# Shaping an antibody against SKP1-like protein 11

The target is SKP1-like protein 11 from Nicotiana, possibly a single domain of it. Its site joins an exposed strand to a helical surface where hydrophobic side chains lie among charged ones.

Target sequence: MSSEKLLTLKTSDGAEFQIEEAVAVRSQLIKNMAEAEGAIHLPNVRSDTMIKVIEYWKKHSEKGISEDELNNFDKNLVKLHHSDLFELVVAANFLADR

Starting antibody Fv: VH: QVQLQESGPGLVEPSGTLSLTCAVSGGSISSGYIWTWVRQTPGTGLEWIGEIYVGLGFLYNPSLKSRVTISVDKSKNQFSLKLSSVIAADTAAYYCARSDIYERYFQYWGQGTLVTVSS VL: DIQMTQSPSSLSASVGDRVSITCRASQNISDKLNWYQQKPGKAPKLLINAASNLQSGVPSRVSGSGSGTDFTLTISSLQSEDFATYYCQQSDRRPLTFGQGTKVEIK

A model of the two together, with the target as the first chain:
Amino acid sequence: MSSEKLLTLKTSDGAEFQIEEAVAVRSQLIKNMAEAEGAIHLPNVRSDTMIKVIEYWKKHSEKGISEDELNNFDKNLVKLHHSDLFELVVAANFLADR
Amino acid sequence: QVQLQESGPGLVEPSGTLSLTCAVSGGSISSGYIWTWVRQTPGTGLEWIGEIYVGLGFLYNPSLKSRVTISVDKSKNQFSLKLSSVIAADTAAYYCARSDIYERYFQYWGQGTLVTVSS
Amino acid sequence: DIQMTQSPSSLSASVGDRVSITCRASQNISDKLNWYQQKPGKAPKLLINAASNLQSGVPSRVSGSGSGTDFTLTISSLQSEDFATYYCQQSDRRPLTFGQGTKVEIK
Repeated sequence: MSSEKLLTLKTSDGAEFQIEEAVAVRSQLIKNMAEAEGAIHLPNVRSDTMIKVIEYWKKHSEKGISEDELNNFDKNLVKLHHSDLFELVVAANFLADR
Repeated sequence: QVQLQESGPGLVEPSGTLSLTCAVSGGSISSGYIWTWVRQTPGTGLEWIGEIYVGLGFLYNPSLKSRVTISVDKSKNQFSLKLSSVIAADTAAYYCARSDIYERYFQYWGQGTLVTVSS
Repeated sequence: DIQMTQSPSSLSASVGDRVSITCRASQNISDKLNWYQQKPGKAPKLLINAASNLQSGVPSRVSGSGSGTDFTLTISSLQSEDFATYYCQQSDRRPLTFGQGTKVEIK
């Protein structure tokens, strides 16, 4: 079995997520926090946004995914209400931030 | 078409644990949807209990948080609700439902099951 | 938590009447408002999502409007199958919350 290390993320509204470290490495912030023990607290990201971010990371890390499937996923993201898309961009920048 | 069906004991003693199962047919529980429990009483109306995104995460209503557990059995294509330390106010019709990650509307519901907390 | 307040709590109407039910959110929820119909002993049935999007199989006499905090469900010509309880539900923030319901009764 390849590495299956799971990270526990807790969002600002109290949701709890478990994701593979390999999926979360797109976030420099989470990479840095994963070196510490315990759950990773994300005080600026709520659960609705985190779900979409995680699905984005999983889709863009998925081996063997077709170009058509990626394009369809990305098209559905841009259909989000303007305020939700803006929140998603802000969260993605926060999670990637250096 | 996806179909959902609740099952479990209809009567629970006070301070006991309410335990329900939702059987999913016509689709996979692992298909990337959000699986939800909702309850309904004449006094409080419809109340969202919590949700699970299979293999990824969960969120519970803060008003019930310490008493609620939602779990999944992938091999049986089912998800379950446990509500501990029940009181009379937990007497309700309990529904399971499904939504997607983009919009939180519930197109698919179970038929509902009444659970009575005995006095 | 976002409180959803419906009015009226009940109404009596005749077949052919135009009826409207309002739903007010305690904060701006954009268009993230859904409407359900429920008949006794049955699960809620989704009628409208995103304030105004009519679900497949729902008659065109049913419509929804509004944005922000104030939303309306309208049945333009009431039919016998429309006597039910109607609920709004916001999907902007968890916990997801429902209005208290509006019972539409035959006059």

Every structure here is a computed model, and every outcome is predicted from such models rather than measured. Binder residues carry HC (heavy chain) or LC (light chain), and unprefixed residues belong to the target. Numbering runs sequentially along each chain. Each design modifies the current lead, and its changes are kept only if it takes over.

## The heavy loops and CDR-L1

What does HC Leu56Arg + HC Ile101Leu + HC Tyr102Leu do to the starting antibody?

Prediction: It is expected to reduce affinity. In CDR-H2, HC Arg56 leaves Phe17 and Ile54 for a salt bridge with Glu20, close to positively charged Lys58. In CDR-H3, HC Leu101 keeps the same partners, while HC Leu102 trades Leu80 for Lys52. Lost hydrophobic contact may outweigh the new bridge.

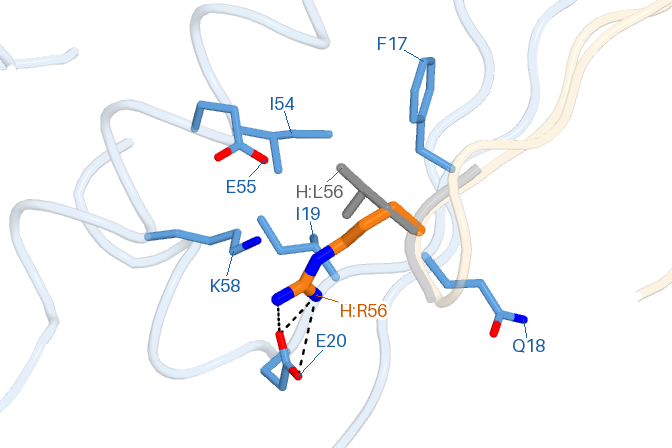
HC Leu56Arg near Phe17, Glu20 and Lys58, with the old side chain gray, the new one orange and target residues blue. Dashes in these pictures mark polar contacts in a single prediction; the text goes by what most predictions agree on, which may be fewer bonds.

How about HC Gly32Lys + LC Lys32Tyr?

Prediction: This pair is expected to enhance affinity, and it becomes the current lead. In CDR-L1, the lysine bridged to Asp84 but sat near like-charged Arg46. Tyrosine lies against His81, Ser83 and Asp84, hydrogen bonding to the aspartate's side chain and backbone. That fit plausibly helps, though HC Lys32, without a lasting contact, could contribute indirectly.

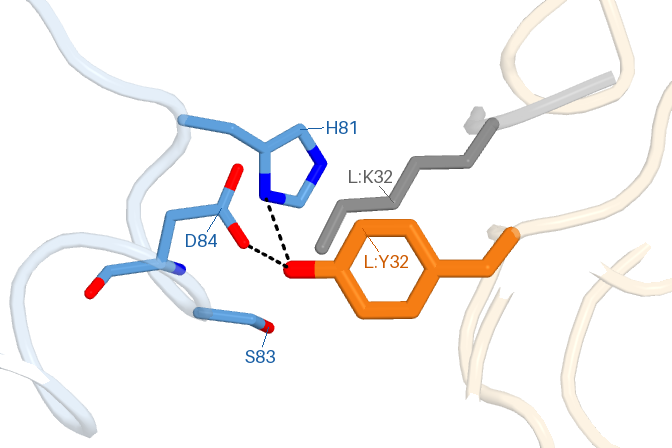
LC Lys32Tyr beside His81, Ser83 and Asp84.

How does CDR-H3 respond to HC Ile101Leu + HC Arg104Pro?

Prediction: Greatly reduced affinity is expected. HC Arg104 formed salt bridges with Asp48 and Asp84, whereas proline holds no partner, and HC Leu101 loses Glu55. Removing the charge that links these aspartates is a likely cost, and proline may also distort the loop.

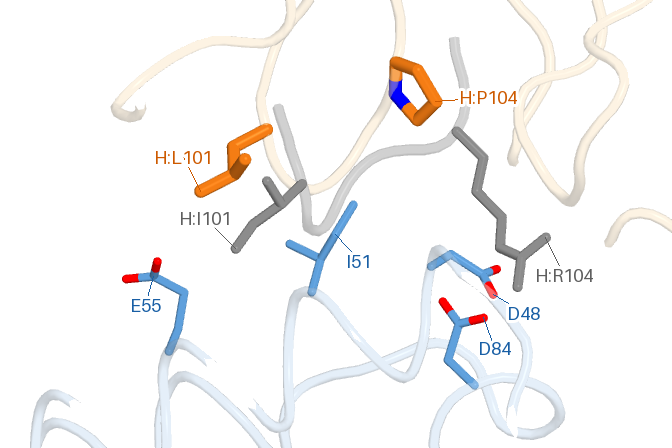
HC Ile101Leu + HC Arg104Pro with Asp48, Ile51, Glu55 and Asp84.

What follows from HC Tyr53Phe + HC Leu56Gln + HC Leu59Val, all in CDR-H2?

Prediction: They are expected to reduce affinity sharply. The shorter HC Val59 retains Ala15 but no longer reaches Asp13 or Gly14. HC Phe53 preserves the ring's packing and HC Gln56 adds a hydrogen bond to Glu55, so contacts only partly explain the drop.

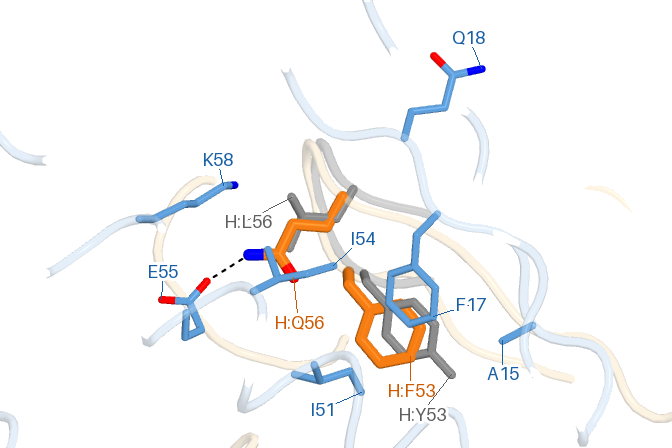
HC Leu56Gln + HC Tyr53Phe among Phe17, Ile51, Ile54 and Glu55.

## The light loops and the heavy-chain rim

Where does HC Gly55Pro + LC Arg94His take us?

Prediction: Toward an expected reduction in affinity. In CDR-L3, the shorter, mostly neutral histidine gives up arginine's salt bridge with Asp48. HC Pro55 loses a glancing contact with Gln18 and restricts the backbone. Either change could be responsible.

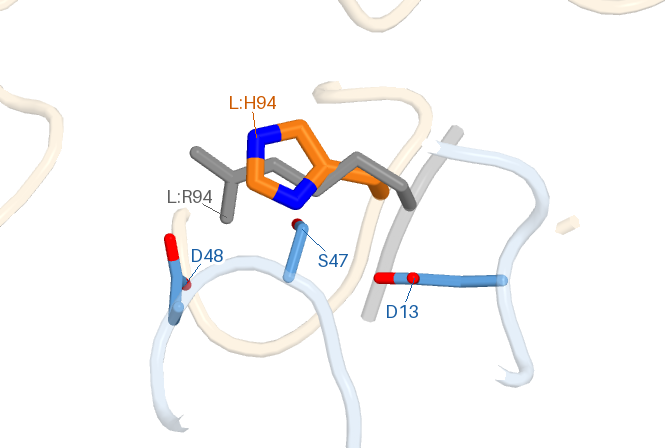
LC Arg94His near Asp13, Ser47 and Asp48.

What happens with HC Ser31Asn + LC Tyr32Leu?

Prediction: The design is expected to reduce affinity. LC Leu32 keeps only His81, lacking the ring and hydroxyl that seem to suit this patch, and HC Arg104 loses its bridge to Asp84. HC Asn31, in CDR-H1, merely grazes Lys58.

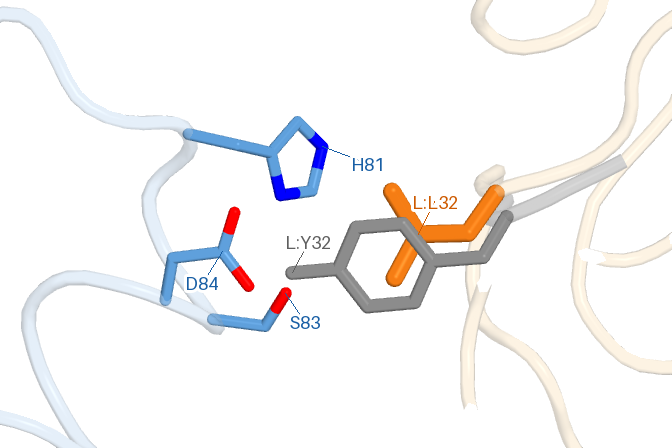
LC Tyr32Leu facing His81, Ser83 and Asp84.

And HC Gly57Thr + LC Asp92Pro?

Prediction: Reduced affinity is expected. HC Thr57 gains packing with Phe17 and Ile51 and a hydrogen bond to the Glu16 backbone, while LC Pro92 preserves a backbone bond to Arg46. However, HC Tyr53 loses Phe17 and HC Ile34 loses Ile51, so threonine may be displacing its neighbors.

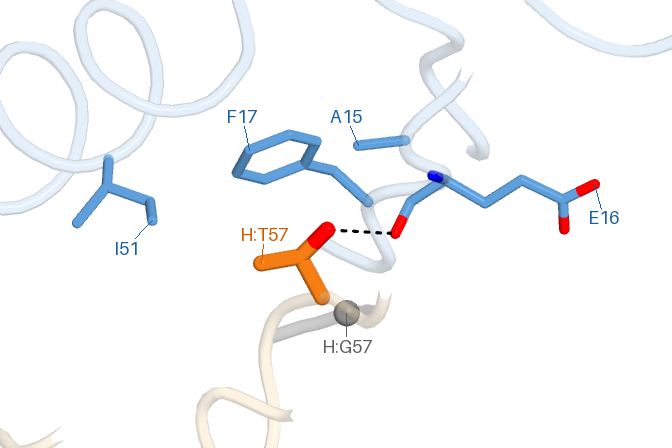
HC Gly57Thr beside Glu16, Phe17 and Ile51.

What comes of LC Asp31Thr + LC Asp92Gln?

Prediction: Replacing these aspartates is expected to reduce affinity. The hydrogen bond from LC Asp31 to His81 disappears, as does the backbone bond from LC Asp92 to Arg46. Both replacements only brush the target, suggesting that these polar links help seat the light chain.

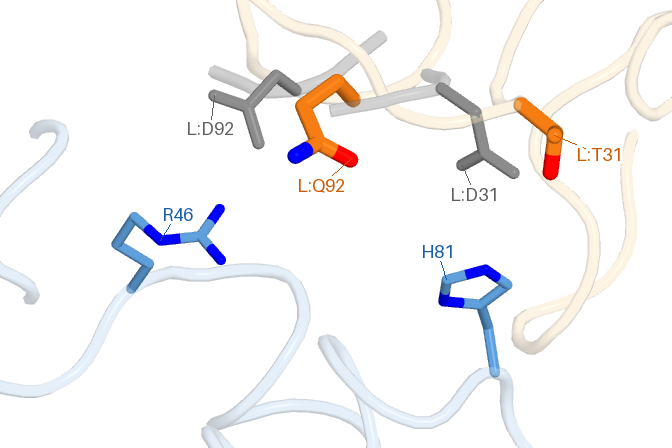
LC Asp92Gln + LC Asp31Thr with Arg46 and His81.

## Around Phe17 and the neighboring helix

What would you expect from HC Ile34Leu + HC Tyr53Gln?

Prediction: A large reduction in expected affinity. Both original residues touched Ile51, and the tyrosine also covered Phe17. The new complex cannot be modeled reliably, so blaming the missing aromatic ring remains a guess.

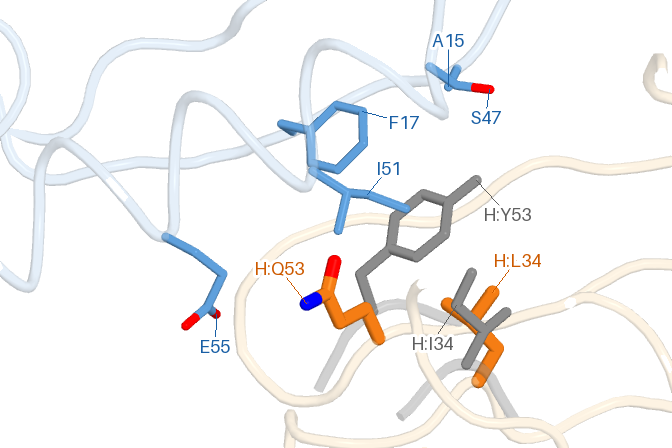
HC Tyr53Gln + HC Ile34Leu near Phe17, Ser47 and Ile51.

How does HC Ile34Leu + HC Leu56Ile + HC Tyr102Ile compare?

Prediction: Affinity is expected to stay about the same, and the current lead stands. HC Ile56 adds Phe17 and Ile19, and HC Ile102 adds Glu55 while retaining Lys52, Leu77 and Leu80. Meanwhile HC Leu34 loosens from Ile51 and HC Phe58 loses Glu16. Gains and losses may cancel.

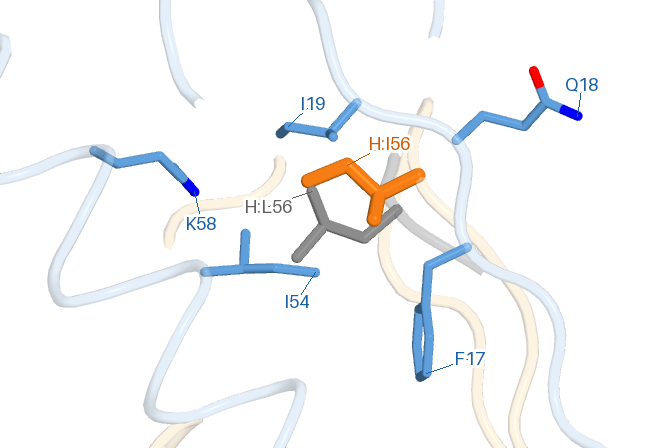
HC Leu56Ile among Phe17, Gln18, Ile19 and Ile54.

What about HC Ile34Tyr + HC Gly55Lys + HC Gly57Leu?

Prediction: This set is expected to reduce affinity greatly. HC Tyr34 hydrogen bonds to Asp48 and HC Leu57 reaches Phe17 and Ile51, while HC Lys55 finds no stable partner. Yet CDR-H2 loses its backbone bonds to Glu16 and Gln18. The glycines may provide the room or backbone shape for that strand pairing.

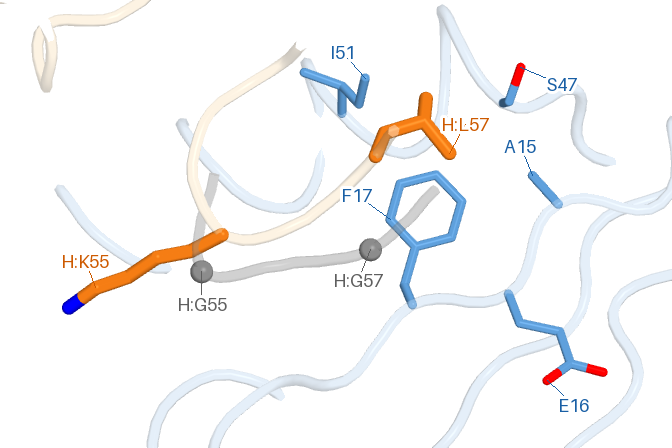
HC Gly57Leu + HC Gly55Lys near Glu16, Phe17 and Ile51.

How does the current lead take HC Leu56Arg + HC Ile101Leu?

Prediction: The pair is expected to reduce affinity. HC Arg56 again abandons Ile54 for Glu20 and approaches Lys58, perhaps a poor exchange of burial for charge pairing. HC Leu101 still meets Ile51 and Glu55, though its different branching could also matter.

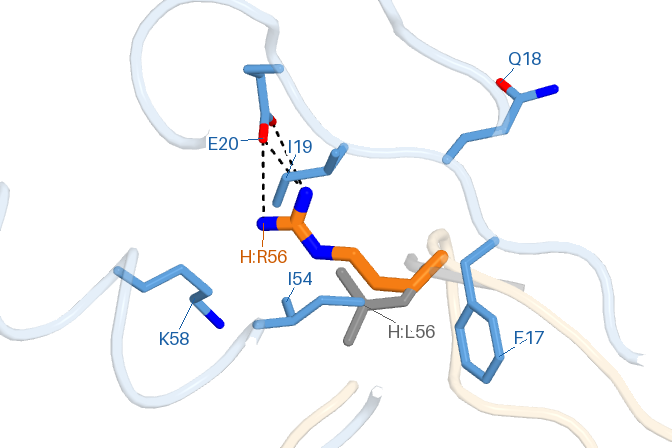
HC Leu56Arg with Glu20, Ile54 and Lys58.

## Asp48 and the strand edge

What is the effect of HC Ser31Asp + LC Arg94Thr?

Prediction: Sharply reduced affinity is expected. HC Asp31 gains a salt bridge with Lys58, but LC Thr94 replaces the Asp48 bridge with a hydrogen bond to Asp13. A charge pair at the rim apparently cannot substitute for the one at Asp48.

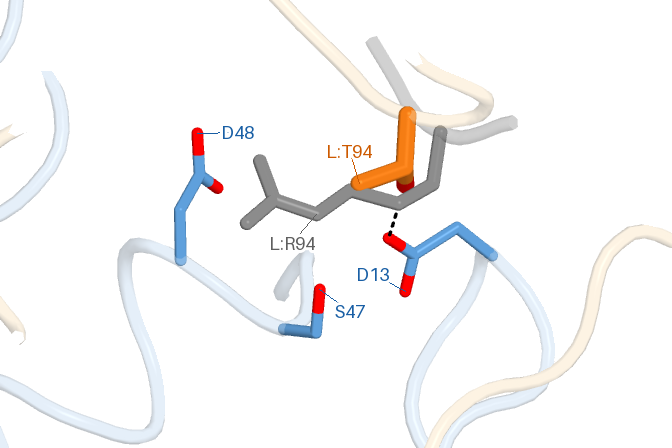
LC Arg94Thr beside Asp13, Ser47 and Asp48.

What if we make HC Leu56Asn + HC Phe58Lys + HC Ile101Asn?

Prediction: These changes are expected to reduce affinity by a wide margin. No dependable binding arrangement emerges, so new contacts are unknown. The original side chains rested against Ile54, Glu16, Ile51 and Glu55, and polar replacements probably sacrifice hydrophobic burial.

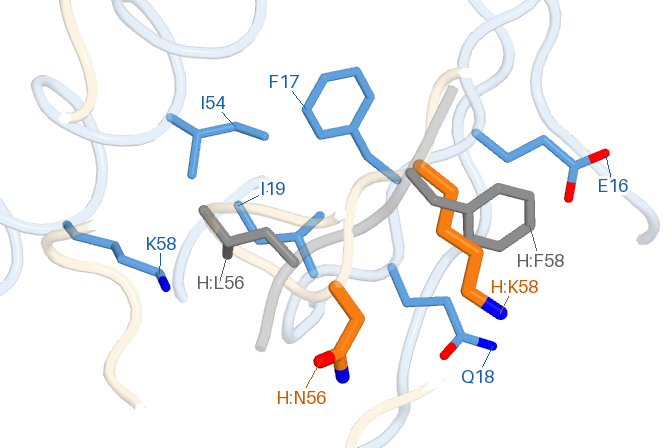
HC Leu56Asn + HC Phe58Lys near Glu16, Phe17, Gln18 and Ile54.

How does HC Trp35Leu + HC Phe58Tyr fare?

Prediction: Enhanced affinity is expected, making this the current lead. HC Tyr58 keeps the packing and backbone bond with Glu16 and adds a hydrogen bond, as its hydroxyl allows. HC position 35 has no persistent target contact before or after, but an indirect contribution remains possible.

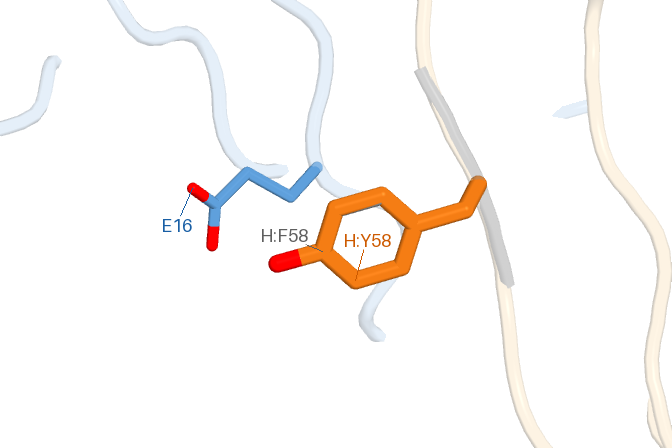
HC Phe58Tyr alongside Glu16.

What do you make of HC Leu56Arg + HC Tyr58Phe + LC Arg94Lys?

Prediction: The combination is expected to enhance affinity and takes over as the current lead. Here HC Arg56 keeps Ile54, adds packing with Phe17, Ile51 and the like-charged Lys58, and bridges to Glu55. LC Lys94 bridges to Asp48, which arginine only skimmed in the preceding lead, while HC Phe58 surrenders the extra hydrogen bond. Both earlier HC Arg56 designs carried HC Ile101Leu and paired with Glu20, so this arginine's value may depend on context and placement. No single change can be credited.

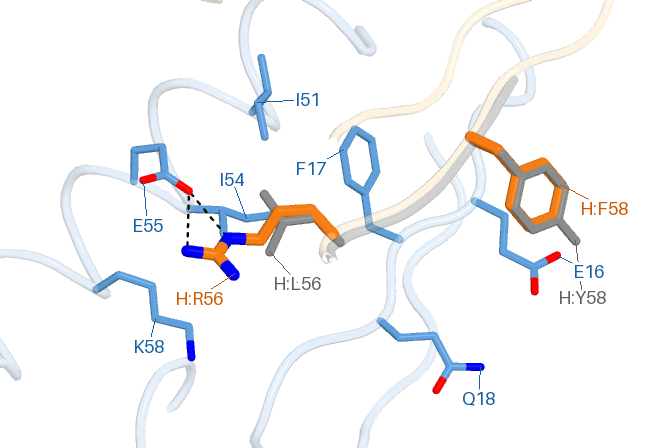
HC Leu56Arg + HC Tyr58Phe with Glu16, Phe17, Ile54, Glu55 and Lys58.

## The whole interface

That last design is the best overall, with predicted affinity far above the start. It carries HC Gly32Lys + HC Trp35Leu + HC Leu56Arg + LC Lys32Tyr + LC Arg94Lys.

Final sequence: VH: QVQLQESGPGLVEPSGTLSLTCAVSGGSISSKYILTWVRQTPGTGLEWIGEIYVGRGFLYNPSLKSRVTISVDKSKNQFSLKLSSVIAADTAAYYCARSDIYERYFQYWGQGTLVTVSS VL: DIQMTQSPSSLSASVGDRVSITCRASQNISDYLNWYQQKPGKAPKLLINAASNLQSGVPSRVSGSGSGTDFTLTISSLQSEDFATYYCQQSDRKPLTFGQGTKVEIK

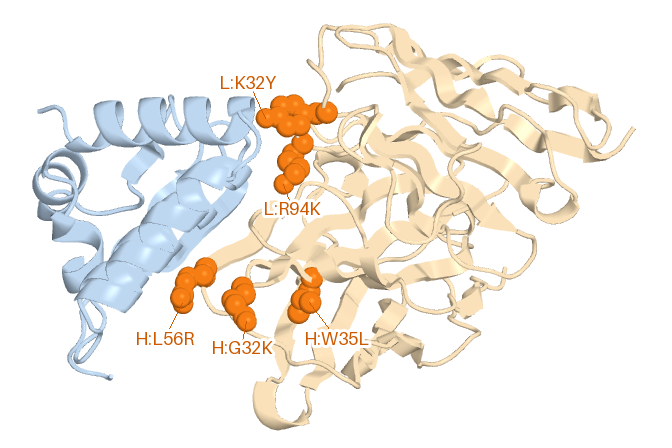
The final complex, with the target pale blue, the binder pale orange and side chains that differ from the start as orange spheres.

So what does this target want? The predictions favor hydrophobic cover over Phe17, Ile51 and Ile54 from HC Tyr53, HC Ile101 and HC position 56, where an aliphatic residue fits, as can an arginine that lies across the patch to Glu55. They favor an aromatic ring at HC position 58, leucine at HC position 59 and a hydrophobic HC residue 102 that reaches Leu77 and Leu80. Around Asp48 and Asp84, they favor positive charges at HC position 104 and LC position 94, together with LC Tyr32, while LC Asp31 and LC Asp92 engage His81 and Arg46.

They disfavor combinations that replace the CDR-H2 glycines, disturb the pairing with the target's strand, remove those positive charges or put amide side chains on the hydrophobic patch. Because every change came with others, each preference remains an inference.